# Designing a nanobody against a cellobiose-specific IIB component

The target is the PTS system cellobiose-specific IIB component from the Terrabacteria group.

Target sequence: MKLLLACAAGMSTSILVKKINDAALDEGIEIAVQAVPVTEALEIGNAWDVVLLGPQVAFKLKQFQETLNVPVAVIPSMDYARGDGEAVLEFAHEMYNDSK

Starting nanobody, numbered sequentially rather than by an antibody scheme: DVQLVESGGGSVQAGGSLRLSCAASGRNIRIDAAAWFRQAPGKEREFVVAIFLSEGKISYADSVKGRFTISVDNAKDTVYLQMNSLKPEDTAVYYCAATILNLATGIFSLYWGLGTQVTVSS

Here is the predicted structure of the unmutated complex.
Amino acid sequence: MKLLLACAAGMSTSILVKKINDAALDEGIEIAVQAVPVTEALEIGNAWDVVLLGPQVAFKLKQFQETLNVPVAVIPSMDYARGDGEAVLEFAHEMYNDSK
Amino acid sequence: DVQLVESGGGSVQAGGSLRLSCAASGRNIRIDAAAWFRQAPGKEREFVVAIFLSEGKISYADSVKGRFTISVDNAKDTVYLQMNSLKPEDTAVYYCAATILNLATGIFSLYWGLGTQVTVSS
Repeated sequence: MKLLLACAAGMSTSILVKKINDAALDEGIEIAVQAVPVTEALEIGNAWDVVLLGPQVAFKLKQFQETLNVPVAVIPSMDYARGDGEAVLEFAHEMYNDSK
Repeated sequence: DVQLVESGGGSVQAGGSLRLSCAASGRNIRIDAAAWFRQAPGKEREFVVAIFLSEGKISYADSVKGRFTISVDNAKDTVYLQMNSLKPEDTAVYYCAATILNLATGIFSLYWGLGTQVTVSS
């Protein structure tokens, strides 16, 4: 699964990417995760399997869903705030499986 | 792109030892976390051990605790698995997985190796 995160802030997103990768390593899941600014995510999102928006850019959701051909959702605010890599991985994996 | 290549597999008698290596190819990289998984014929892939270097945490499966040791040498970009007191039930294909930090971009990525066969004869 190729997971793209669209966020406004760099440092908190980098920690979340690390925690998603750590969760995938613990579970033996093959994943590619990258976080990019929201403007770049709109440009490249069709090359990914799932696009998740950080809560701070949730207002972009409709634009992404209208522009991209892949599943797009907003990361639940509590999972984002806690940096819960396991919860975000599960959320993304559910979206990926439902799109198949 | 980073590739993980396992080596050091082979056949040994029960009670023997092997050391597996997993070399990461790439420039400006650092291994941040690593794990070993194994898959025996007709069985699902199972967890063996993981090391999370930034947390200073190592977790072993109960079946290998005290017999297996994971280590990482970032000077050589290599993950090791020292396997002692080997048993026939340790027979499997062993897979390396690692989270690699690209030092130039700050991006973490997870990679998997292709596996190496370990066979333990009774």

All structures and binding effects here are model predictions, so experiments might tell a different story.

## Trial 1

What happens when the binder's CDR3 loop takes Phe108Tyr, Ser109Ala and Leu110Phe together?

The variant scores below the starting design, which remains the current lead. Originally, Phe108 rests against target Lys18 and hydrogen-bonds through its backbone to target Asn21. Ser109 grazes that asparagine, while Leu110 lies against target Ala24 and Leu25. The variant cannot be placed reliably on the target, and no single replacement can be blamed.

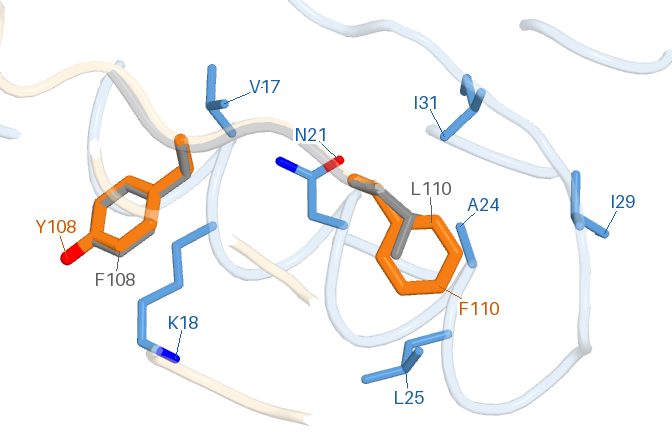
Leu110Phe and Phe108Tyr are overlaid on the earlier pose near target Lys18, Asn21, Ala24 and Leu25, with old side chains gray, new ones orange and target residues blue. Only one of the repeated predictions is pictured each time, with dashes for its possible hydrogen bonds; a bond that most other predictions lack is treated as absent in the text.

## Trial 2

Does Lys57Arg, in the binder's CDR2, make a difference?

Predicted affinity hardly moves, so Lys57 stays. The lysine has no lasting target contact, whereas arginine forms a salt bridge with target Asp26. Losses elsewhere may offset this: binder Ala35 leaves target Leu25, and binder Arg45 and Phe108 lose their hydrogen bonds to target Gly28 and Asn21, respectively.

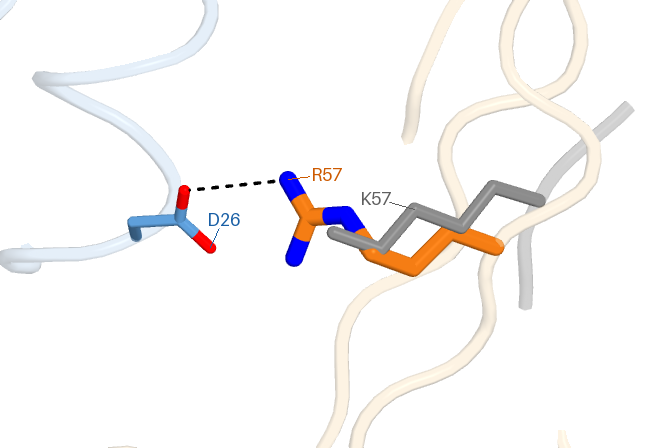
Lys57Arg is shown beside target Asp26.

## Trial 3

How does the binder fare with Leu110Trp?

It scores far below the current lead, and the replacement is dropped. Leucine covers a nonpolar patch on the target helix, formed by Ala24 and Leu25. With tryptophan, no dependable binding arrangement emerges, perhaps because its double ring is too bulky for the site.

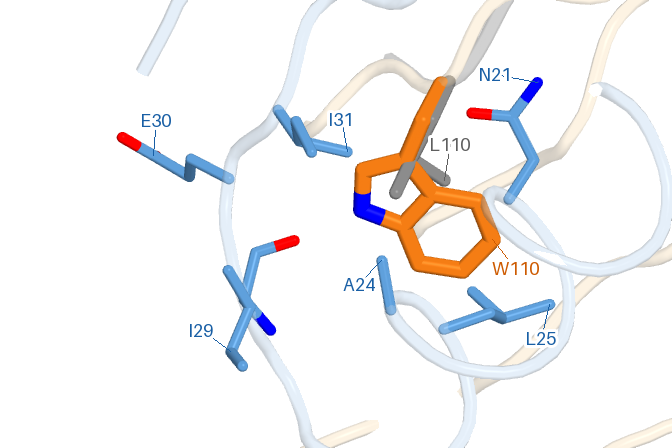
Leu110Trp is overlaid on the earlier pose near target Ala24 and Leu25.

## Trial 4

What does Phe52His do in the binder's CDR2?

This replacement is expected to enhance affinity greatly, and it joins the current lead. Phenylalanine lies against target Asp22 and Leu25. Histidine keeps the first contact, gives up the second and hydrogen-bonds to target Asp26. A compact polar ring probably suits these two acidic neighbours better than a larger, nonpolar one.

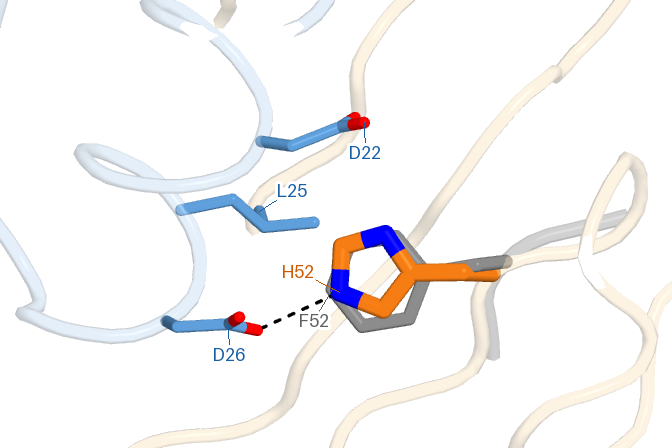
Phe52His is shown with target Asp22, Leu25 and Asp26.

## Trial 5

What comes of placing histidine in the binder's CDR3, as Leu110His?

The result scores far below the current lead, which keeps its leucine. Histidine still touches target Leu25 but exchanges target Ala24 for Ile31. All three are nonpolar, so a flat, polar ring is plausibly a poorer partner for them.

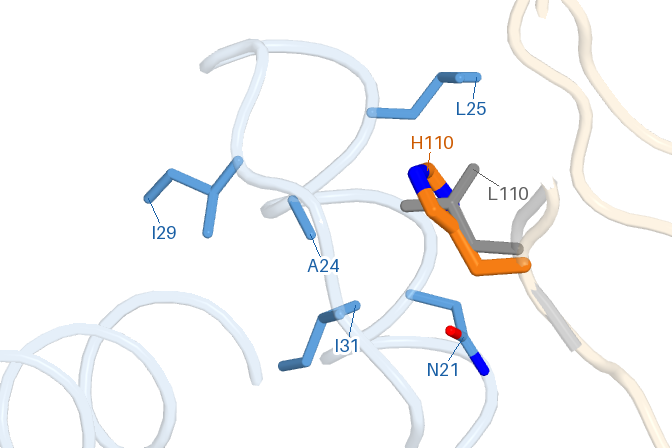
Leu110His appears among target Ala24, Leu25 and Ile31.

## Trial 6

How does Ala97Ile, at the base of the binder's CDR3, affect the design?

It is expected to reduce affinity and is not kept. Alanine only brushes target Leu25, while isoleucine presses against it. Extra nonpolar contact often helps, but a branched side chain may crowd this part of the interface.

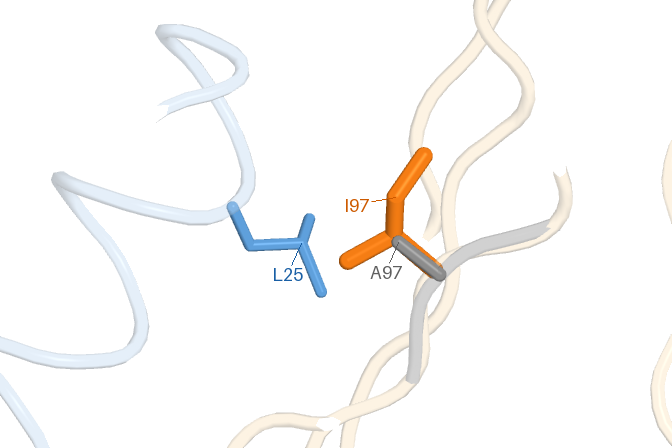
Ala97Ile is drawn next to target Leu25.

## Trial 7

What follows from combining His52Phe, Ile107Asn and Phe108Trp in the binder?

Together they score far below the current lead, and all are discarded. Phe52 touches target Asp22, Leu25 and Asp26 but cannot make histidine's hydrogen bond. Binder position 107 has no stable contact either way, and Trp108 adds target Ser14 to its predecessor's contacts.

Binder Thr99 also gains a hydrogen bond to target Asp22, while binder Phe37 leaves target Glu27. Trial 4 makes the loss of histidine a likely contributor, though the replacements are not separated here.

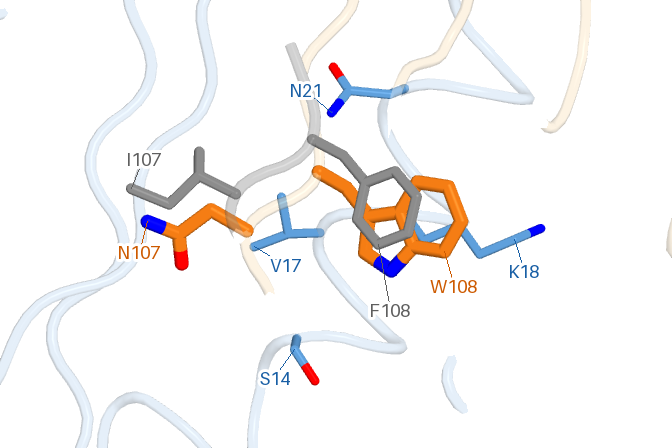
Phe108Trp and Ile107Asn are shown with target Ser14, Lys18 and Asn21.

## Trial 8

With His52 in the binder, what is the effect of Lys57Arg?

The two designs score about level, and lysine is retained. Arginine again gives this otherwise unengaged position a salt bridge to target Asp26, now with no losses elsewhere. The bridge itself may be worth little, as is common when charged groups must shed water to pair.

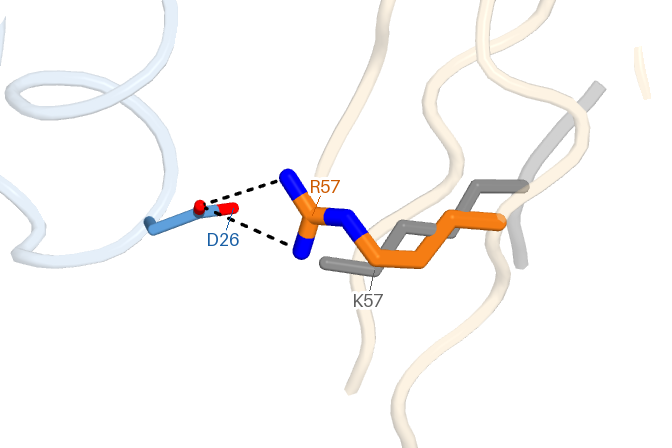
Lys57Arg appears with target Asp26.

## Trial 9

How does the binder respond to His52Tyr, Thr99Val and Leu110Phe?

This set is expected to reduce affinity sharply, so the current lead stands. Beforehand, His52 hydrogen-bonds to target Asp26, Thr99 skims target Asn21 and Leu25, and Leu110 covers the nonpolar patch. The variant's placement is too uncertain to read new contacts. Leu110Phe also features in Trial 1, which makes it a suspect without isolating it.

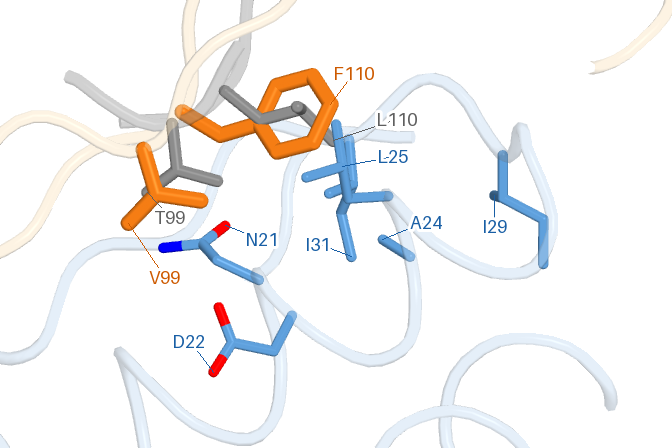
Leu110Phe and Thr99Val are drawn near target Asn21, Ala24 and Leu25.

## Trial 10

What does the binder replacement Ala97Pro bring?

Expected affinity is essentially unchanged, and alanine stays. Proline turns a glancing touch on target Leu25 into fuller contact, as isoleucine does. Its compact ring may avoid the crowding, but the added contact brings no evident benefit.

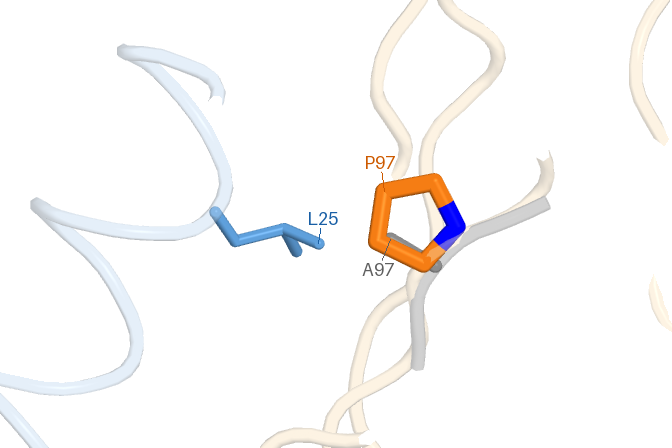
Ala97Pro is shown beside target Leu25.

## Trial 11

Does removing a methyl group from the binder's CDR3, through Thr99Ser, matter?

Yes: the variant scores above the current lead and takes its place. Threonine lightly touches target Asn21 and Leu25, and serine just as lightly touches target Asn21 and Asp22. Meanwhile, binder Ser54 loses its hydrogen bond to target Lys18. These contacts do not explain the gain.

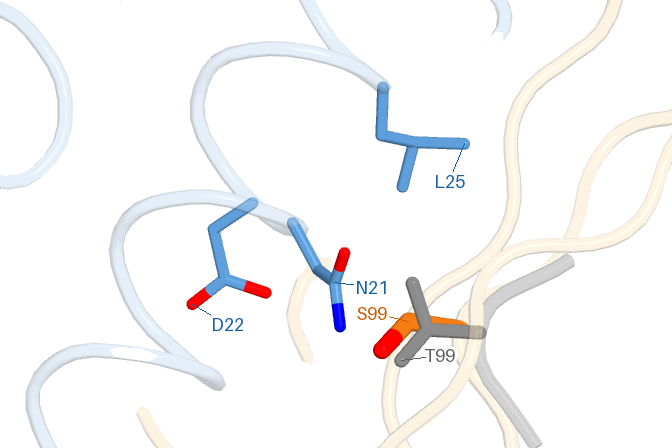
Thr99Ser appears with target Asn21, Asp22 and Leu25.

## Trial 12

What happens when Leu110Ala shortens the binder's side chain?

The design falls far below the current lead and is set aside. Leucine now spans target Asn21, Ala24 and Leu25, but alanine reaches only Asn21, probably leaving the nonpolar patch poorly covered. Binder Ser54 regains its bond to target Lys18, while binder Glu55 loses a salt bridge to that lysine and binder Phe37 parts from target Glu27.

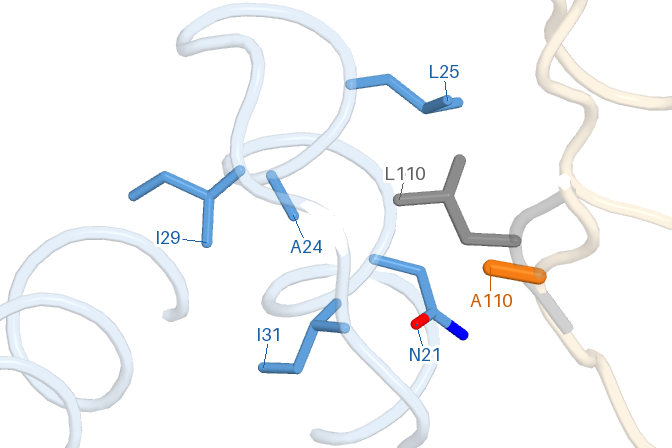
Leu110Ala is shown with target Asn21, Ala24 and Leu25.

## Trial 13

How does Leu110Ile, a swap between isomers, affect the binder?

It is expected to reduce affinity greatly, so leucine remains. Both side chains touch target Asn21, Ala24 and Leu25, although the variant lacks the salt bridge between binder Glu55 and target Lys18. The local contacts do not account for so large a drop. Branching closer to the backbone may subtly disturb the fit.

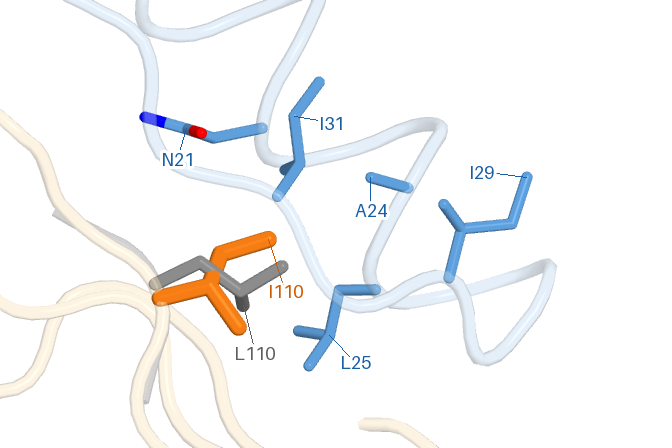
Leu110Ile is drawn beside target Asn21, Ala24 and Leu25.

## Trial 14

What is the effect of giving the binder an aromatic ring through Ala97Phe?

The variant scores far below the current lead and goes no further. Alanine just reaches target Leu25, whereas phenylalanine leaves the model without a convincing complex. Taken with isoleucine and proline, this suggests that room here is limited.

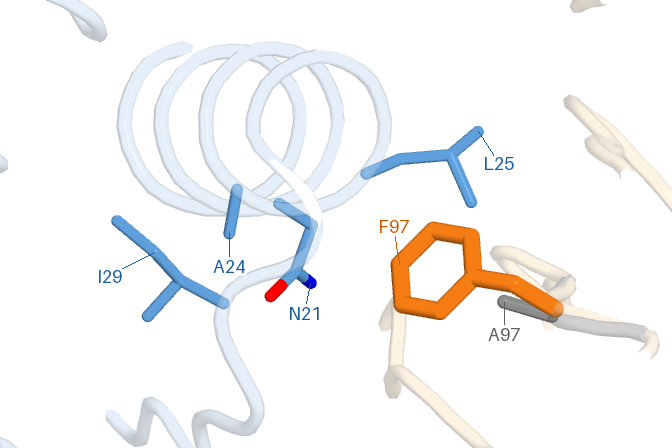
Ala97Phe is overlaid on the earlier pose near target Ala24, Leu25 and Ile29.

## Trial 15

Where do Ala97Gly, Ser99Val and Phe108Tyr take the binder?

They are expected to enhance affinity, and all three enter the current lead. Gly97, like alanine, only grazes target Leu25. Val99 replaces serine's faint contacts with firmer ones on target Asn21 and Leu25. Tyr108 preserves the contact with target Lys18 and the backbone hydrogen bond to target Asn21.

In the binder's framework, Phe37 gains contact with target Asp26, while Trp112 meets target Leu25 and hydrogen-bonds to the backbone of target Ile29. The combination may seat the binder more snugly, but no one replacement can take the credit.

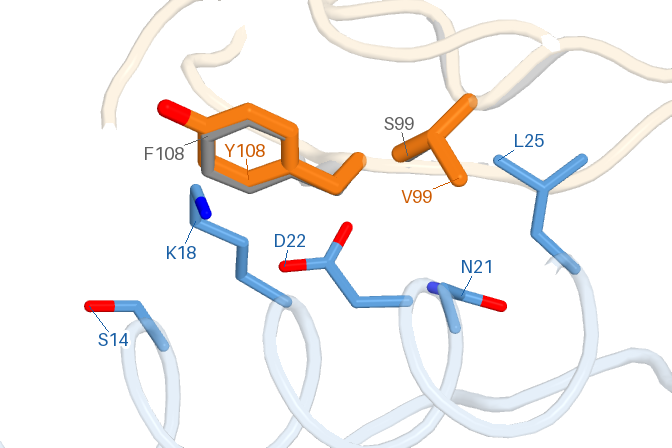
Phe108Tyr and Ser99Val appear with target Lys18, Asn21 and Leu25.

## Trial 16

What results from His52Tyr, Gly97Ala and Tyr108Phe in the binder?

The combination scores far below the current lead and is rejected. Tyr52 hydrogen-bonds to target Asp26 as histidine does, but rests on target Asp22 and Leu25 instead of Asp22 and Asp26. Ala97 still only brushes target Leu25, and Phe108 adds target Ser14. Binder Phe37 and Trp112 lose their respective contacts with target Asp26 and Leu25.

The cause cannot be assigned to one replacement, but preserving the hydrogen bond is evidently not enough.

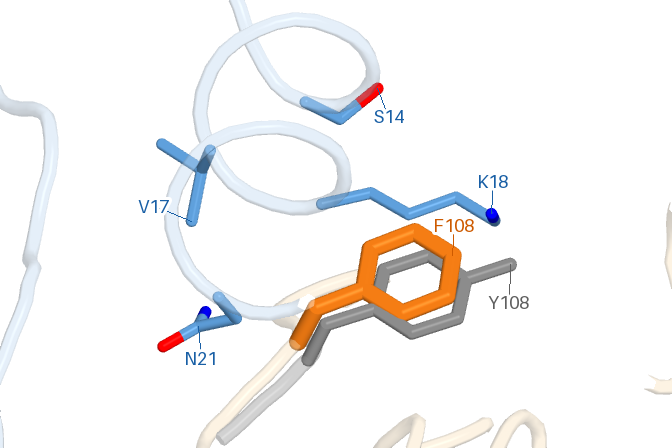
Tyr108Phe is shown near target Ser14, Lys18 and Asn21.

## Trial 17

How does the binder do with a hydroxyl group introduced by Leu110Thr?

A large reduction in affinity is expected, and the current lead is unchanged. Threonine keeps leucine's contact with target Leu25 but loses target Ala24. It hydrogen-bonds to target Asn21 and, backbone to backbone, to target Ile31. These polar links apparently cannot make up for leucine's nonpolar fit.

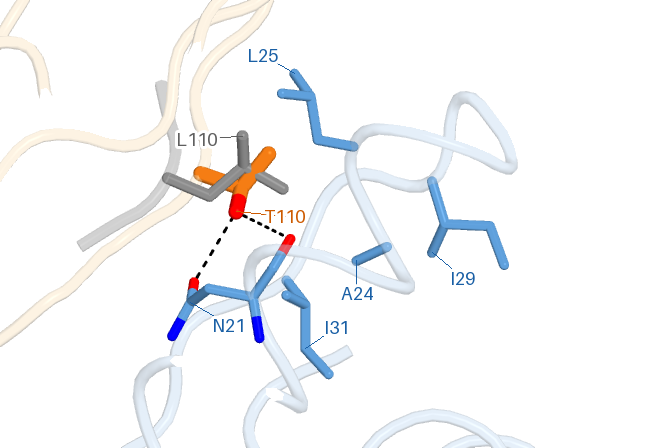
Leu110Thr is drawn with target Asn21, Ala24, Leu25 and Ile31.

## Trial 18

What does Ala35Tyr do in the binder's CDR1?

It puts the design far below the current lead, so alanine is kept. Alanine's methyl group sits directly against target Leu25, and the tyrosine variant has no trustworthy bound position. A large ring probably does not fit where the proteins approach so closely.

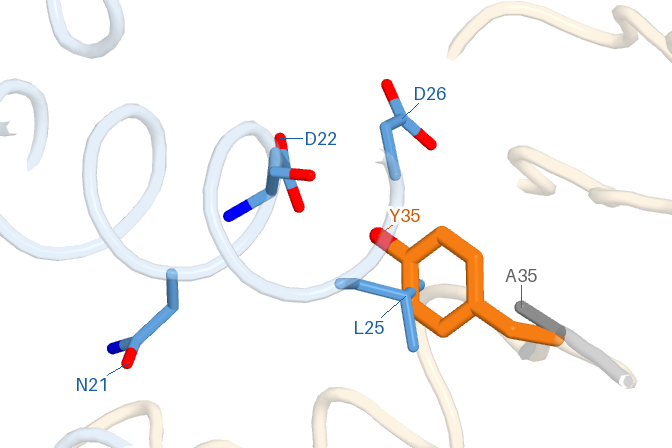
Ala35Tyr is overlaid on the earlier pose near target Asp22, Leu25 and Asp26.

## Trial 19

How do Ala34Ser, Glu55Pro and Leu110Arg act together in the binder?

They score far below the current lead, and none is adopted. Position 34 only skims target Leu25 with either residue. Pro55 removes a negative charge near target Asp22 but also the salt bridge to target Lys18. Arg110 still touches target Ala24 and Leu25, leaves target Asn21, and gains a salt bridge to target Glu30 and a hydrogen bond to the backbone of target Ile31.

Binder Trp112 loses its hold on target Ile29, as does binder Phe37 on target Asp26. The losses may outweigh the new polar contacts, though each replacement's share is unknown.

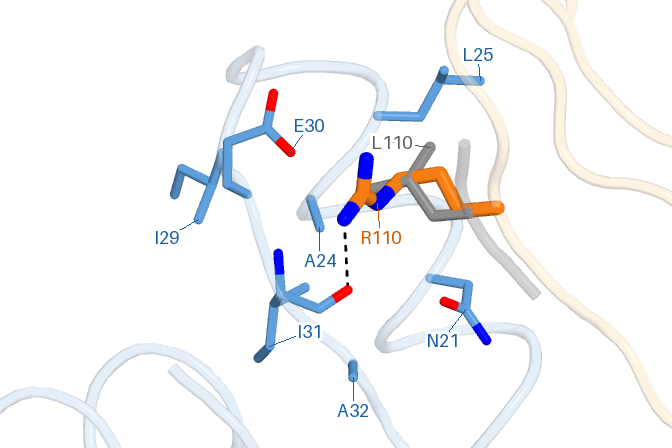
Leu110Arg appears among target Ala24, Leu25, Glu30 and Ile31.

## What this target wants from a binder

The best design comes from Trial 15. It carries Phe52His, Ala97Gly, Thr99Val and Phe108Tyr, scores far above the start and has a confidently predicted interface.

Final nanobody: DVQLVESGGGSVQAGGSLRLSCAASGRNIRIDAAAWFRQAPGKEREFVVAIHLSEGKISYADSVKGRFTISVDNAKDTVYLQMNSLKPEDTAVYYCGAVILNLATGIYSLYWGLGTQVTVSS

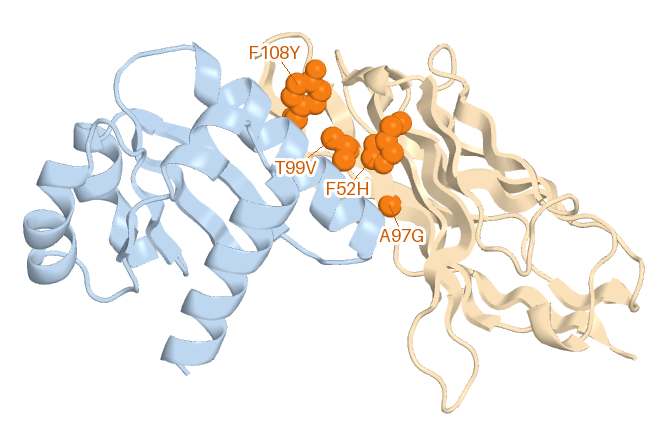
The final complex has the target in pale blue and the binder in pale orange, with side chains that differ from the start as orange spheres.

The predictions favor a close nonpolar fit around target Leu25, supplied by binder Ala35, Val99, Leu110 and Trp112. Leucine at 110 scores above every alternative tried, even isoleucine. Binder positions 35 and 97 appear to need small side chains. At 99, serine scores above threonine, while valine is supported only in combination with Gly97 and Tyr108.

Beside target Asp22 and Asp26, the predictions favor the compact polar ring of binder His52. Target Lys18 is met by salt bridges from binder Asp32 and Glu55 and by the aromatic Tyr108, whose backbone bonds to target Asn21. The framework aromatics Phe37 and Trp112 cover the end of the target helix and the following loop. Most of these supporting contacts are not tested individually.

The predictions argue against bulk at binder positions 35 and 97, larger rings at 52, and replacing Leu110. They also discourage adding a salt bridge or hydrogen bond for its own sake, since on this surface such a bond seems to count for less than a side chain of well-matched size and shape.